The binder covered a surface of a bacterial GIY-YIG domain-containing protein formed by β-strands, flanking helices rich in charged side chains, and a loop bearing several aromatic residues. The starting design, a 93-residue minibinder, met this surface mainly through its second helix.

Target sequence: MLKQHHYYVYIMASINKVLYIGVTNSFVRRVMQHRSGNFEGFSHKYKTTKIVYFESFTDINLAINREKELKKYRREKKVELIEAVNIYWRDLYEDIVLLSKRTR

Starting binder sequence: SKIEEMRRGLRGMRKEMLAYRELVKEAEGDPDQLKYIKHEAENTVEEHMDEFKKMGGTEKSLEGMEKFMETALNSKDDDAVDKAFEDLEDTLN

A model of the two together, with the target as the first chain:
Amino acid sequence: MLKQHHYYVYIMASINKVLYIGVTNSFVRRVMQHRSGNFEGFSHKYKTTKIVYFESFTDINLAINREKELKKYRREKKVELIEAVNIYWRDLYEDIVLLSKRTR
Amino acid sequence: SKIEEMRRGLRGMRKEMLAYRELVKEAEGDPDQLKYIKHEAENTVEEHMDEFKKMGGTEKSLEGMEKFMETALNSKDDDAVDKAFEDLEDTLN
């Protein structure tokens, strides 16, 4: 069976609600990078980031296109997107881990 | 102090880019994975460039950051990667 990749387009929020949009094929690795607070360089401010929104894809091109689309949204539209499914801005990390365990 | 903070930022970026460079090598023969890894690396450099601008970084340094990224991801010559980073750090002088 050929290996199938899963990609996630996500929105992370810092404690100051600065929004970062990206694509990953491994939320565990990506979250560890953000939460470890790699203090060598500029990224230490993301130490307490939460994943507040995500969408799942199996096609990298669709994931990248969606990421670019979300990056063009004004902040107000990003907030509407988040709050439509995550009104309290909960960290969705545990939900994502459970979801990835159910998929093959 | 500010120059030291910028230098630490560049060295942090170097560490991340060298990690992506290894992932690129591991993903040879998998075009979708290569596309994903390079895209993630580009996003990472863009984040560093945005922070560098906020610290008062110069356009010459930003061009150096892009050149370093391109070399780290696309060149098989480790010495070229080291040279590109040295050139980038020299832009802080």
């Amino acid at each position: 069976m050929l290996k199938q990749h899963h990609y996630y387009v996500y929105i992370m929020a810092s404690i100051n609600k600065v929004l970062y949009i990206g694509v990953t094929n491994s939320f565990v690795r990506r979250v560890m990078q953000h939460r470890s607070g790699n203090f060598e360089g500029f990224s230490h401010k993301y130490k307490t980031t939460k994943i507040v929104y995500f969408e799942s894809f199996t096609d990298i091109n669709l994931a990248i296109n969606r990421e670019k689309e979300l990056k063009k949204y004004r902040r107000e539209k990003k907030v509407e997107l988040i709050e439509a499914v995550n009104i309290y801005w909960r960290d969705l990390y545990e939900d994502i881990v459970l979801l990835s365990k159910r998929t093959r | 102090s500010k120059i030291e903070e910028m230098r630490r930022g560049l060295r942090g970026m170097r560490k991340e880019m060298l990690a992506y460079r290894e992932l690129v090598k591991e993903a040879e023969g998998d075009p979708d994975q290569l596309k994903y890894i390079k895209h993630e690396a580009e996003n990472t450099v863009e984040e560093h460039m945005d922070e560098f601008k906020k610290m008062g970084g110069t356009e010459k340094s930003l061009e150096g950051m892009e050149k370093f990224m391109e070399t780290a991801l696309n060149s098989k010559d480790d010495d070229a990667v080291d040279k590109a980073f040295e050139d980038l750090e020299d832009t802080l002088n």

Every effect reported here rests on how a structure prediction model scored the interface, so both structures and outcomes were computed, not measured. Each variant was made from, and compared with, the best design up to that point, called the working design. Substitutions always refer to the binder.

## Variant 1

G9Y left predicted affinity about the same. The glycine, in helix 1, had grazed target loop residues G41 and F42, and the much larger tyrosine only brushed F42. Binder F52 also lost its contact with target F42. The starting design was retained.

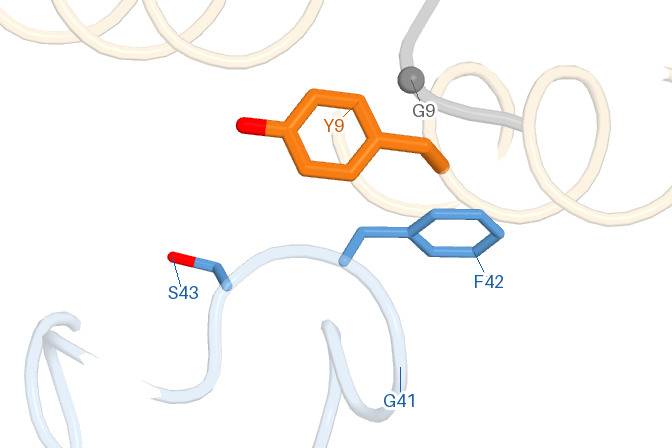
G9Y beside target G41, F42 and S43, with the old side chain in gray, the new one in orange and target residues in blue. Only one of the repeated predictions is pictured each time, with dashes for its possible hydrogen bonds; only those that persist from model to model count as bonds in the text.

## Variant 2

E51D made no appreciable difference by the score and was not kept. The shorter acid in helix 2 preserved both the contact with target F42 and the salt bridge to target K45, although binder E47 lost its bridge to target R30.

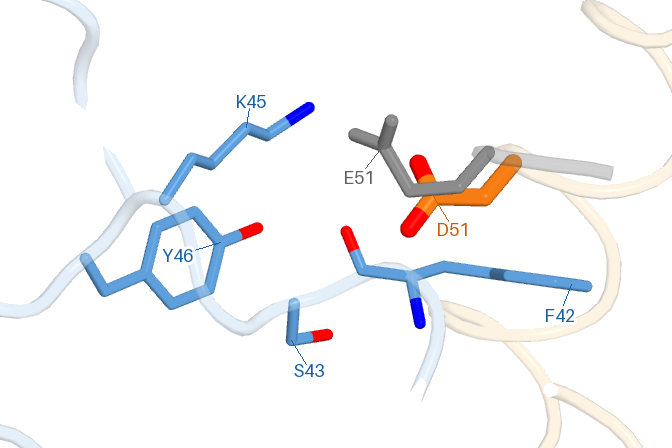
E51D with target F42, S43, K45 and Y46.

## Variant 3

M13K+N43E+E47F gave a poorer predicted binder and was discarded. Binder N43 had hydrogen-bonded to target E67 and K71, binder E47 had paired with target R30, and binder M13 had no stable partner. The variant could not be placed reliably, so repulsion from target E67 and loss of the salt bridge were only possible causes.

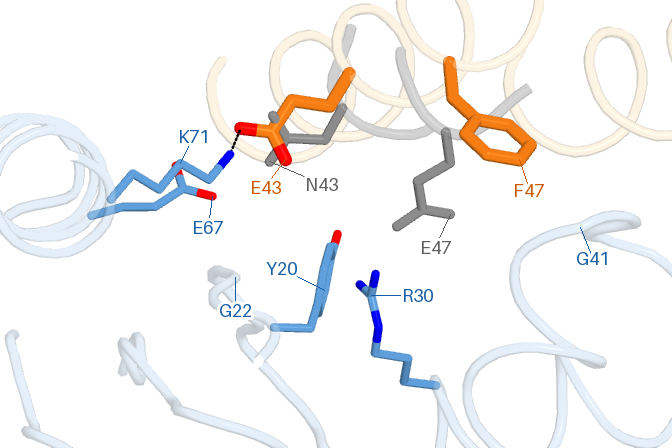
N43E and E47F with target Y20, R30, E67 and K71.

## Variant 4

With E47M+H48Y+M55V, predicted affinity rose. Position 47 traded its salt bridge to target R30 for methionine packing against target Y20, H34, F39 and Y46. Binder Y48 kept the histidine's contact with target F42 and added target F39 and a hydrogen bond to the backbone of target N38. Binder V55 lost the methionine's contact with target F42. Fuller coverage of the aromatic patch plausibly explained the gain, though no substitution was isolated. All three entered the working design.

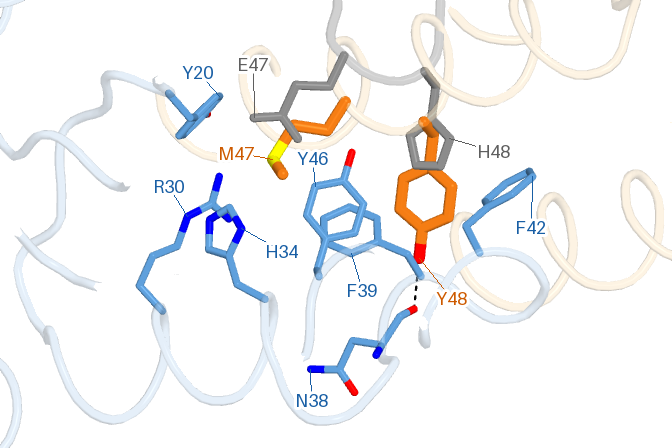
E47M and H48Y with target Y20, H34, N38, F39, F42 and Y46.

## Variant 5

E5Y+D32F+Y36I was level with the working design by the score and was not adopted. Binder positions 5 and 32 still lay against target F42 and I60, respectively. Isoleucine at 36 retained the tyrosine's packing partners without its hydrogen bonds to target N25 and R29, suggesting that those bonds were dispensable or offset by new contacts elsewhere.

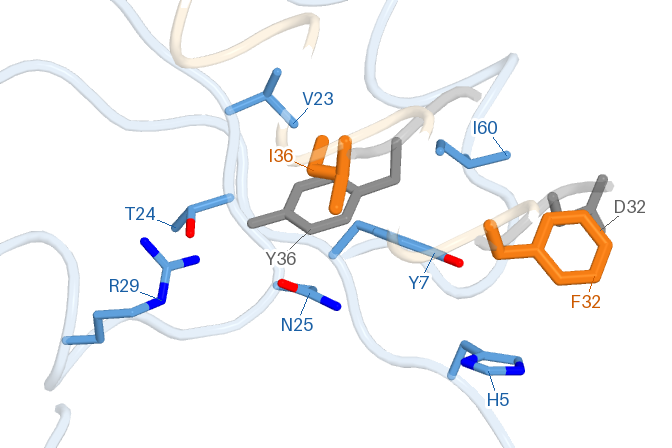
Y36I and D32F with target Y7, N25, R29 and I60.

## Variant 6

Predicted affinity fell with R8K+Q33K+Y48I, which was set aside. Binder I48 still touched target F39 but gave up target F42 and the backbone bond to target N38. Binder K33 lost the glutamine's hold on target H5, while position 8 remained peripheral. Either set of lost contacts could have contributed.

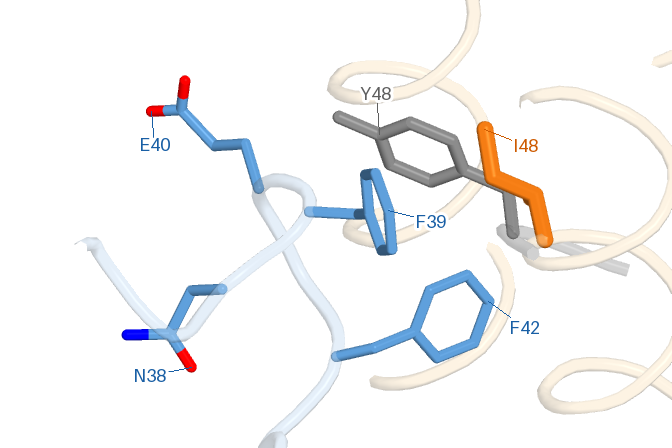
Y48I with target N38, F39, E40 and F42.

## Variant 7

G9Y, tried on the current working design, produced a predicted gain and was carried forward. Where glycine had only skimmed the loop, tyrosine rested against target F42 and hydrogen-bonded to the backbone of target G41, while binder E5 and F52 lost contact with target F42. The same substitution had been neutral in variant 1, so its value apparently depended on the intervening changes in helix 2.

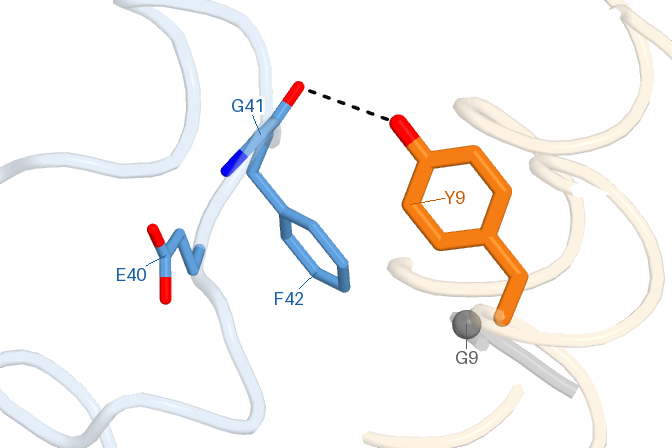
G9Y with target E40, G41 and F42.

## Variant 8

D30T+H39Y+E51S caused a large predicted loss and was dropped. The original binder residues had made hydrogen bonds across the site: D30 to target H5, H39 to target E67, and E51 to target S43. With no dependable binding geometry for the variant, the loss could not be traced to any one change.

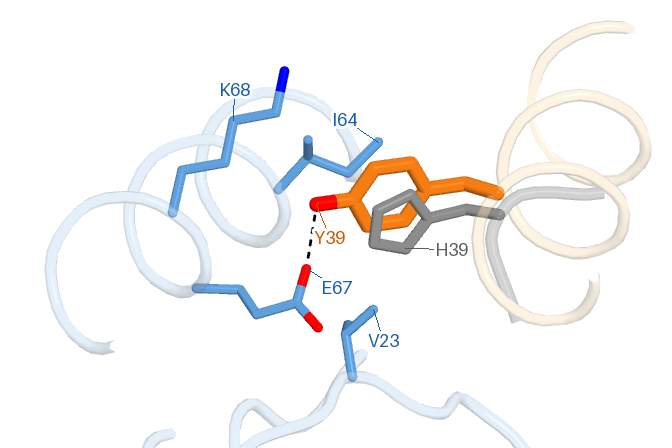
H39Y with target V23, I64, E67 and K68.

## Variant 9

N43I+E51P+K54E was far inferior by the score and was rejected. Binder N43 had hydrogen-bonded to target E67, and binder E51 and K54 to target S43, but the variant's placement was too uncertain to assign new contacts. Proline lacks a backbone amide hydrogen and may have disrupted helix 2, although it was not tested alone.

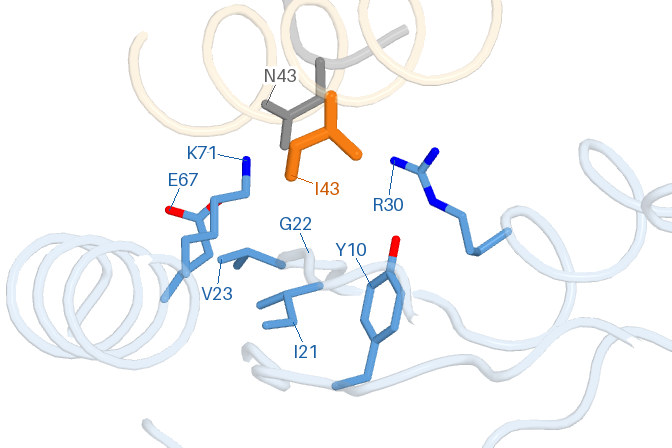
N43I with target G22, V23, E67 and K71.

## Variant 10

Predicted affinity was much lower for K35M+E46I+D50I, and the working design stood. Binder K35 had hydrogen-bonded to target N61, and binder D50 to target Y46, which binder E46 only grazed. No trustworthy arrangement emerged to explain the result, though none of the new nonpolar side chains could have supplied equivalent bonds.

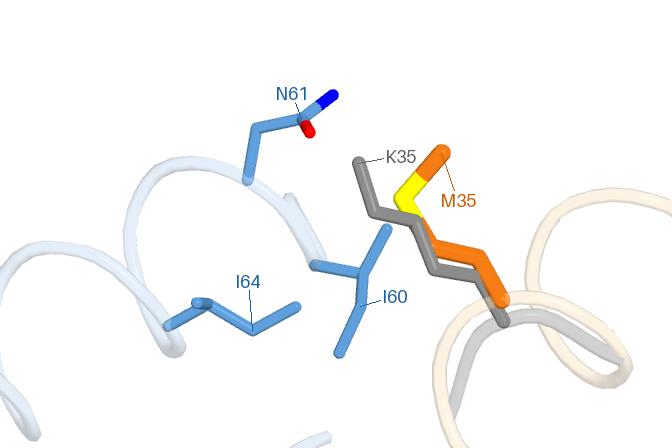
K35M with target I60, N61 and I64.

## Variant 11

E16L+Y48L+D50V made a far poorer predicted binder and was not kept. Binder L16 exchanged hydrogen bonds to target Q33 and N38 for contact with target F39, and binder V50 lost target Y46. Binder L48 retained target F39 and F42. The binder also shifted, with its Y20 and Y36 losing hydrogen bonds, which suggested that the replaced residues had helped set its position.

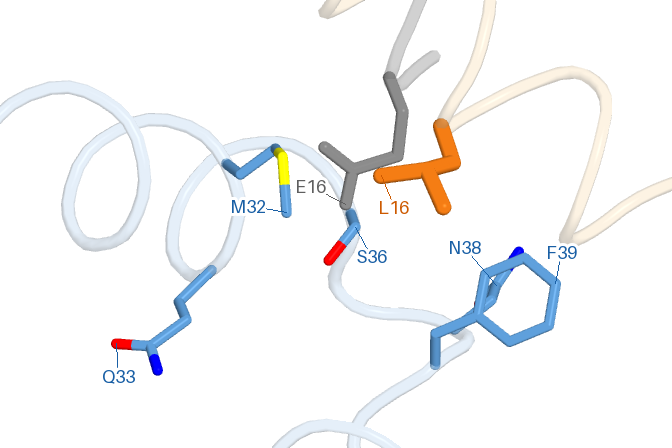
E16L with target Q33, N38 and F39.

## Variant 12

Y9G+K35L+Y36V left predicted affinity essentially unchanged and was not adopted. Glycine gave up the tyrosine's hold on the loop, but binder E5 regained target F42. Binder L35 traded a hydrogen bond to target N61 for contact with target I60, and binder V36 kept most of the tyrosine's packing without its hydrogen bonds. Gains and losses may have cancelled.

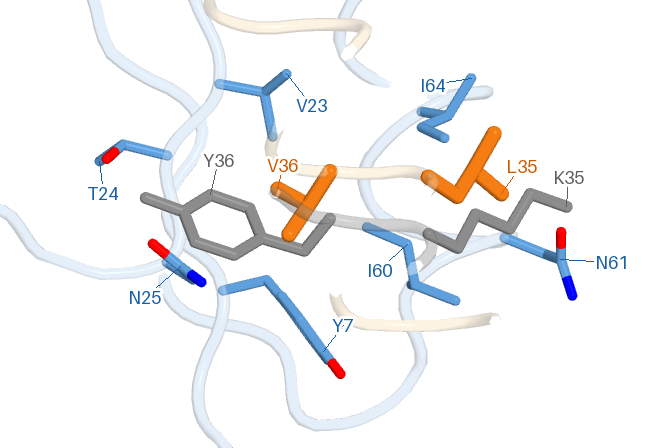
Y36V and K35L with target Y7, N25, I60, N61 and I64.

## Variant 13

Y36A+H39Y+F52Y was superior by the score and became the working design. Binder A36 shed the tyrosine's hydrogen bonds but still touched target Y7, N25 and I60, and binder E40 gained a bond to target T24. Binder Y39 preserved the histidine's contacts with target V23, I64 and E67, including the hydrogen bond to E67, and extended to target K68. Position 52 had no persistent contact before or after. A smaller residue at 36 and a longer one a turn away may together have seated the helix better.

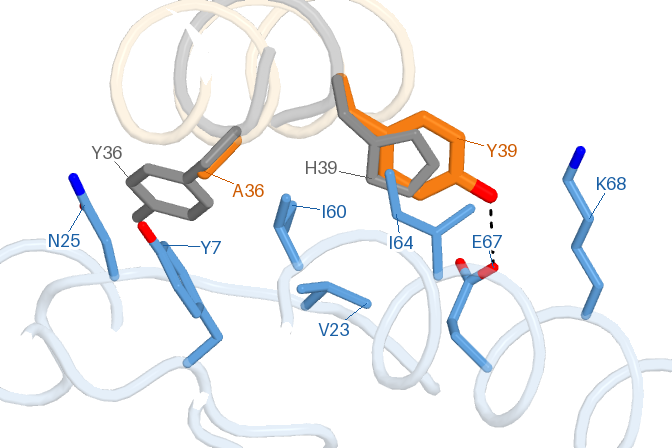
Y36A and H39Y with target Y7, N25, I60, I64, E67 and K68.

## Variant 14

Y20F+Q33L+K35L brought a predicted loss and was discarded. Without its hydroxyl, binder residue 20 no longer hydrogen-bonded to target R30 and Q33. The two leucines maintained packing but forfeited bonds to target H5, N25 and N61. Nonpolar contact seemed insufficient to replace these bonds collectively.

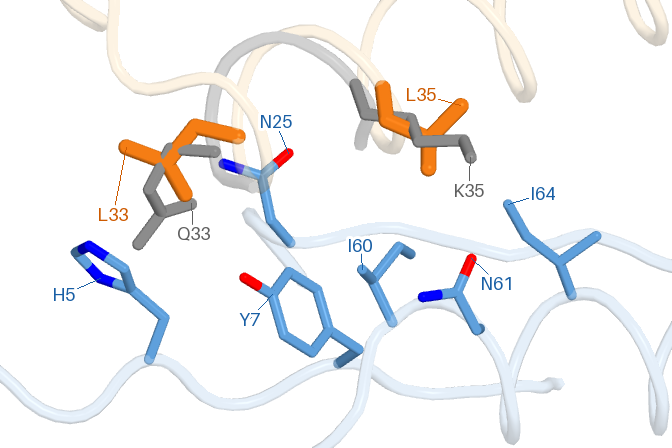
Q33L and K35L with target H5, N25, I60, N61 and I64.

## Variant 15

For Y9I+L23W+V55M, predicted affinity was lower, and the working design was retained. Binder I9 only brushed target F42, whereas tyrosine had lain against both G41 and F42. Binder W23 kept the leucine's contact with target R29, and position 55 remained unengaged. Reduced loop coverage may have mattered, as may the lost salt bridge between binder E40 and target R29, despite new bridges elsewhere.

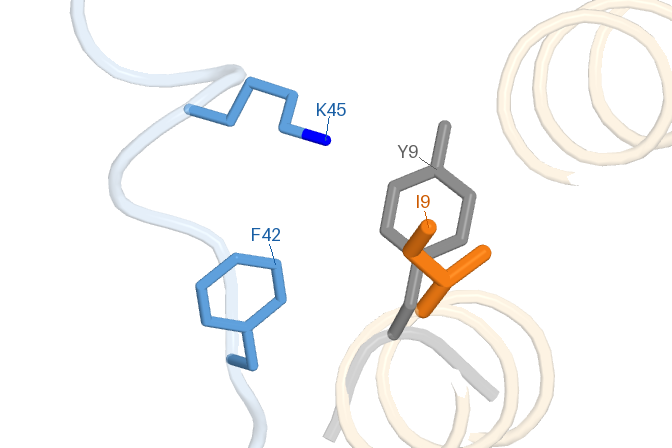
Y9I with target F42 and K45, the old binder overlaid on the new pose.

## Variant 16

Predicted affinity fell sharply with Y20T+D32W+M47F, which was rejected. Binder T20 lost the bonds to target R30 and Q33, while binder W32 stayed against target I60. Binder F47 kept target Y20 but exchanged target F39 and Y46 for F42. A rigid ring may have fitted this patch less well than flexible methionine, but its effect could not be separated from the others.

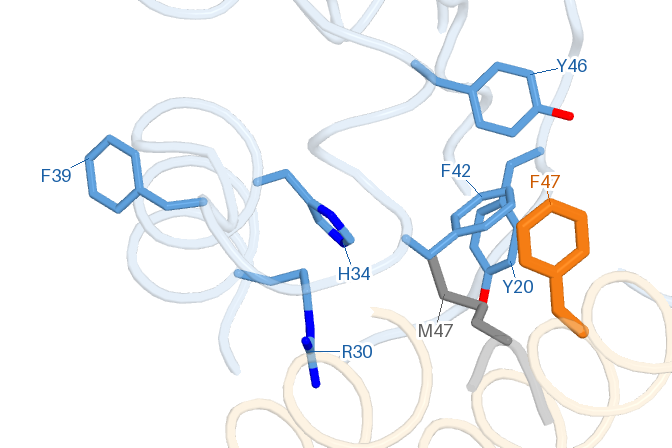
M47F with target Y20, F39, F42 and Y46.

## Variant 17

N43L+E51D+K54E yielded a better predicted binder and was carried forward. Binder L43 replaced a hydrogen bond to target E67 with packing against target G22 and E67. Binder D51 hydrogen-bonded to target S43 instead of pairing with target K45. That lysine, previously close to the like-charged binder K54, now formed a salt bridge with binder E54. Relief of repulsion was a plausible contributor, although K54E was never isolated and had not rescued variant 9.

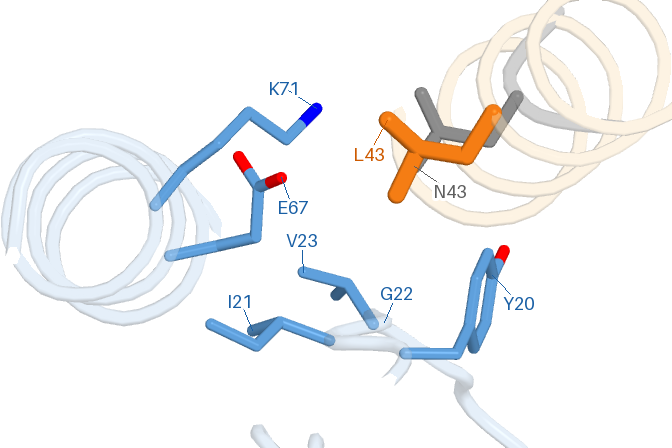
N43L with target G22, V23, E67 and K71.

## Variant 18

E40K+L43M+V55D led to a large predicted loss and was dropped. Binder E40 had formed salt bridges with target R29 and R30, binder L43 had touched target G22 and E67, and binder V55 had come to rest against target F42. The variant had no reliable placement. Lysine facing two arginines was a likely liability, as was aspartate beside a phenyl ring.

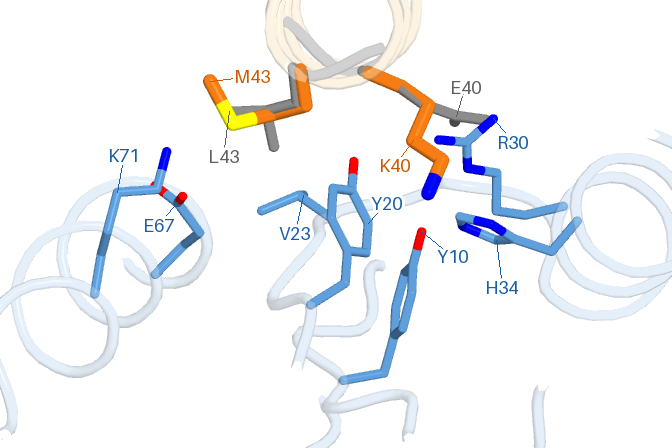
E40K and L43M with target R30, E67 and K71, the variant overlaid on the earlier design's pose.

## Variant 19

By the score, K2F+A36K+L43V was far inferior, and it was not kept. Binder K2 had been marginal, whereas binder A36 had sat against target Y7, N25 and I60, and binder L43 against target G22 and E67. The modelled complex was too uncertain to reveal a cause. A positive charge near target R29, or helix-disfavoring valine at 43, might have contributed.

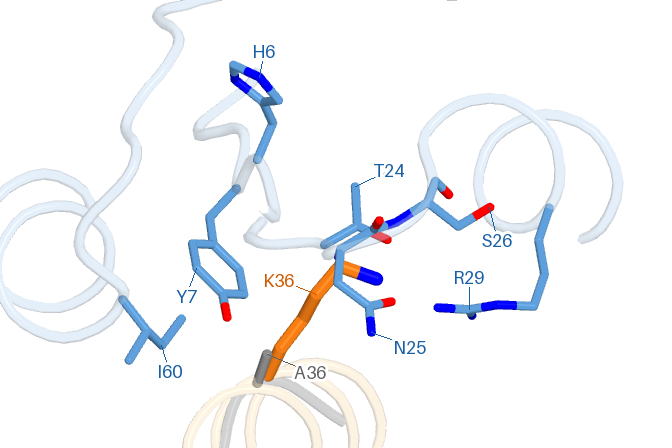
A36K with target Y7, N25, R29 and I60, the variant overlaid on the earlier design's pose.

## Final design and target preferences

Variant 17 was the best design overall, with much higher predicted affinity than the start. It carried G9Y+Y36A+H39Y+N43L+E47M+H48Y+E51D+F52Y+K54E+M55V.

Final binder sequence: SKIEEMRRYLRGMRKEMLAYRELVKEAEGDPDQLKAIKYEAELTVEMYMDDYKEVGGTEKSLEGMEKFMETALNSKDDDAVDKAFEDLEDTLN

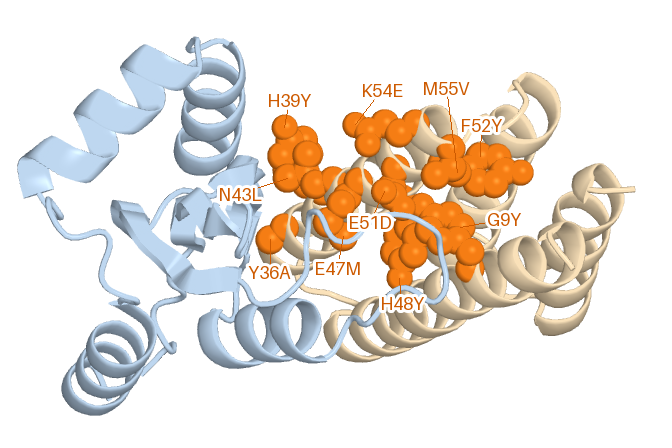
The final complex, with the target in pale blue, the binder in pale orange and side chains that differ from the start as orange spheres.

At the target's aromatic patch, the predictions favored flexible methionine at binder position 47 with tyrosines at 48 and 9, the last depending on context. Over the strands and the helix carrying target I64 and E67, they favored alanine at binder position 36, tyrosine at 39 and leucine at 43. Position 36 also tolerated valine and isoleucine. Most of these preferences emerged in combinations, and tyrosine at 39 also appeared in a large predicted loss.

Around this packing, the predictions favored complementary polar groups: binder E40 facing target R29 and R30, binder E54 facing target K45, and hydrogen-bonding side chains at binder positions 20, 33 and 51. Changes to avoid, each seen only alongside others, included lysine at binder position 36 or 40, proline within helix 2, phenylalanine at 47, aliphatic residues at 48 or 50, and the removal of several hydrogen-bonding side chains at once.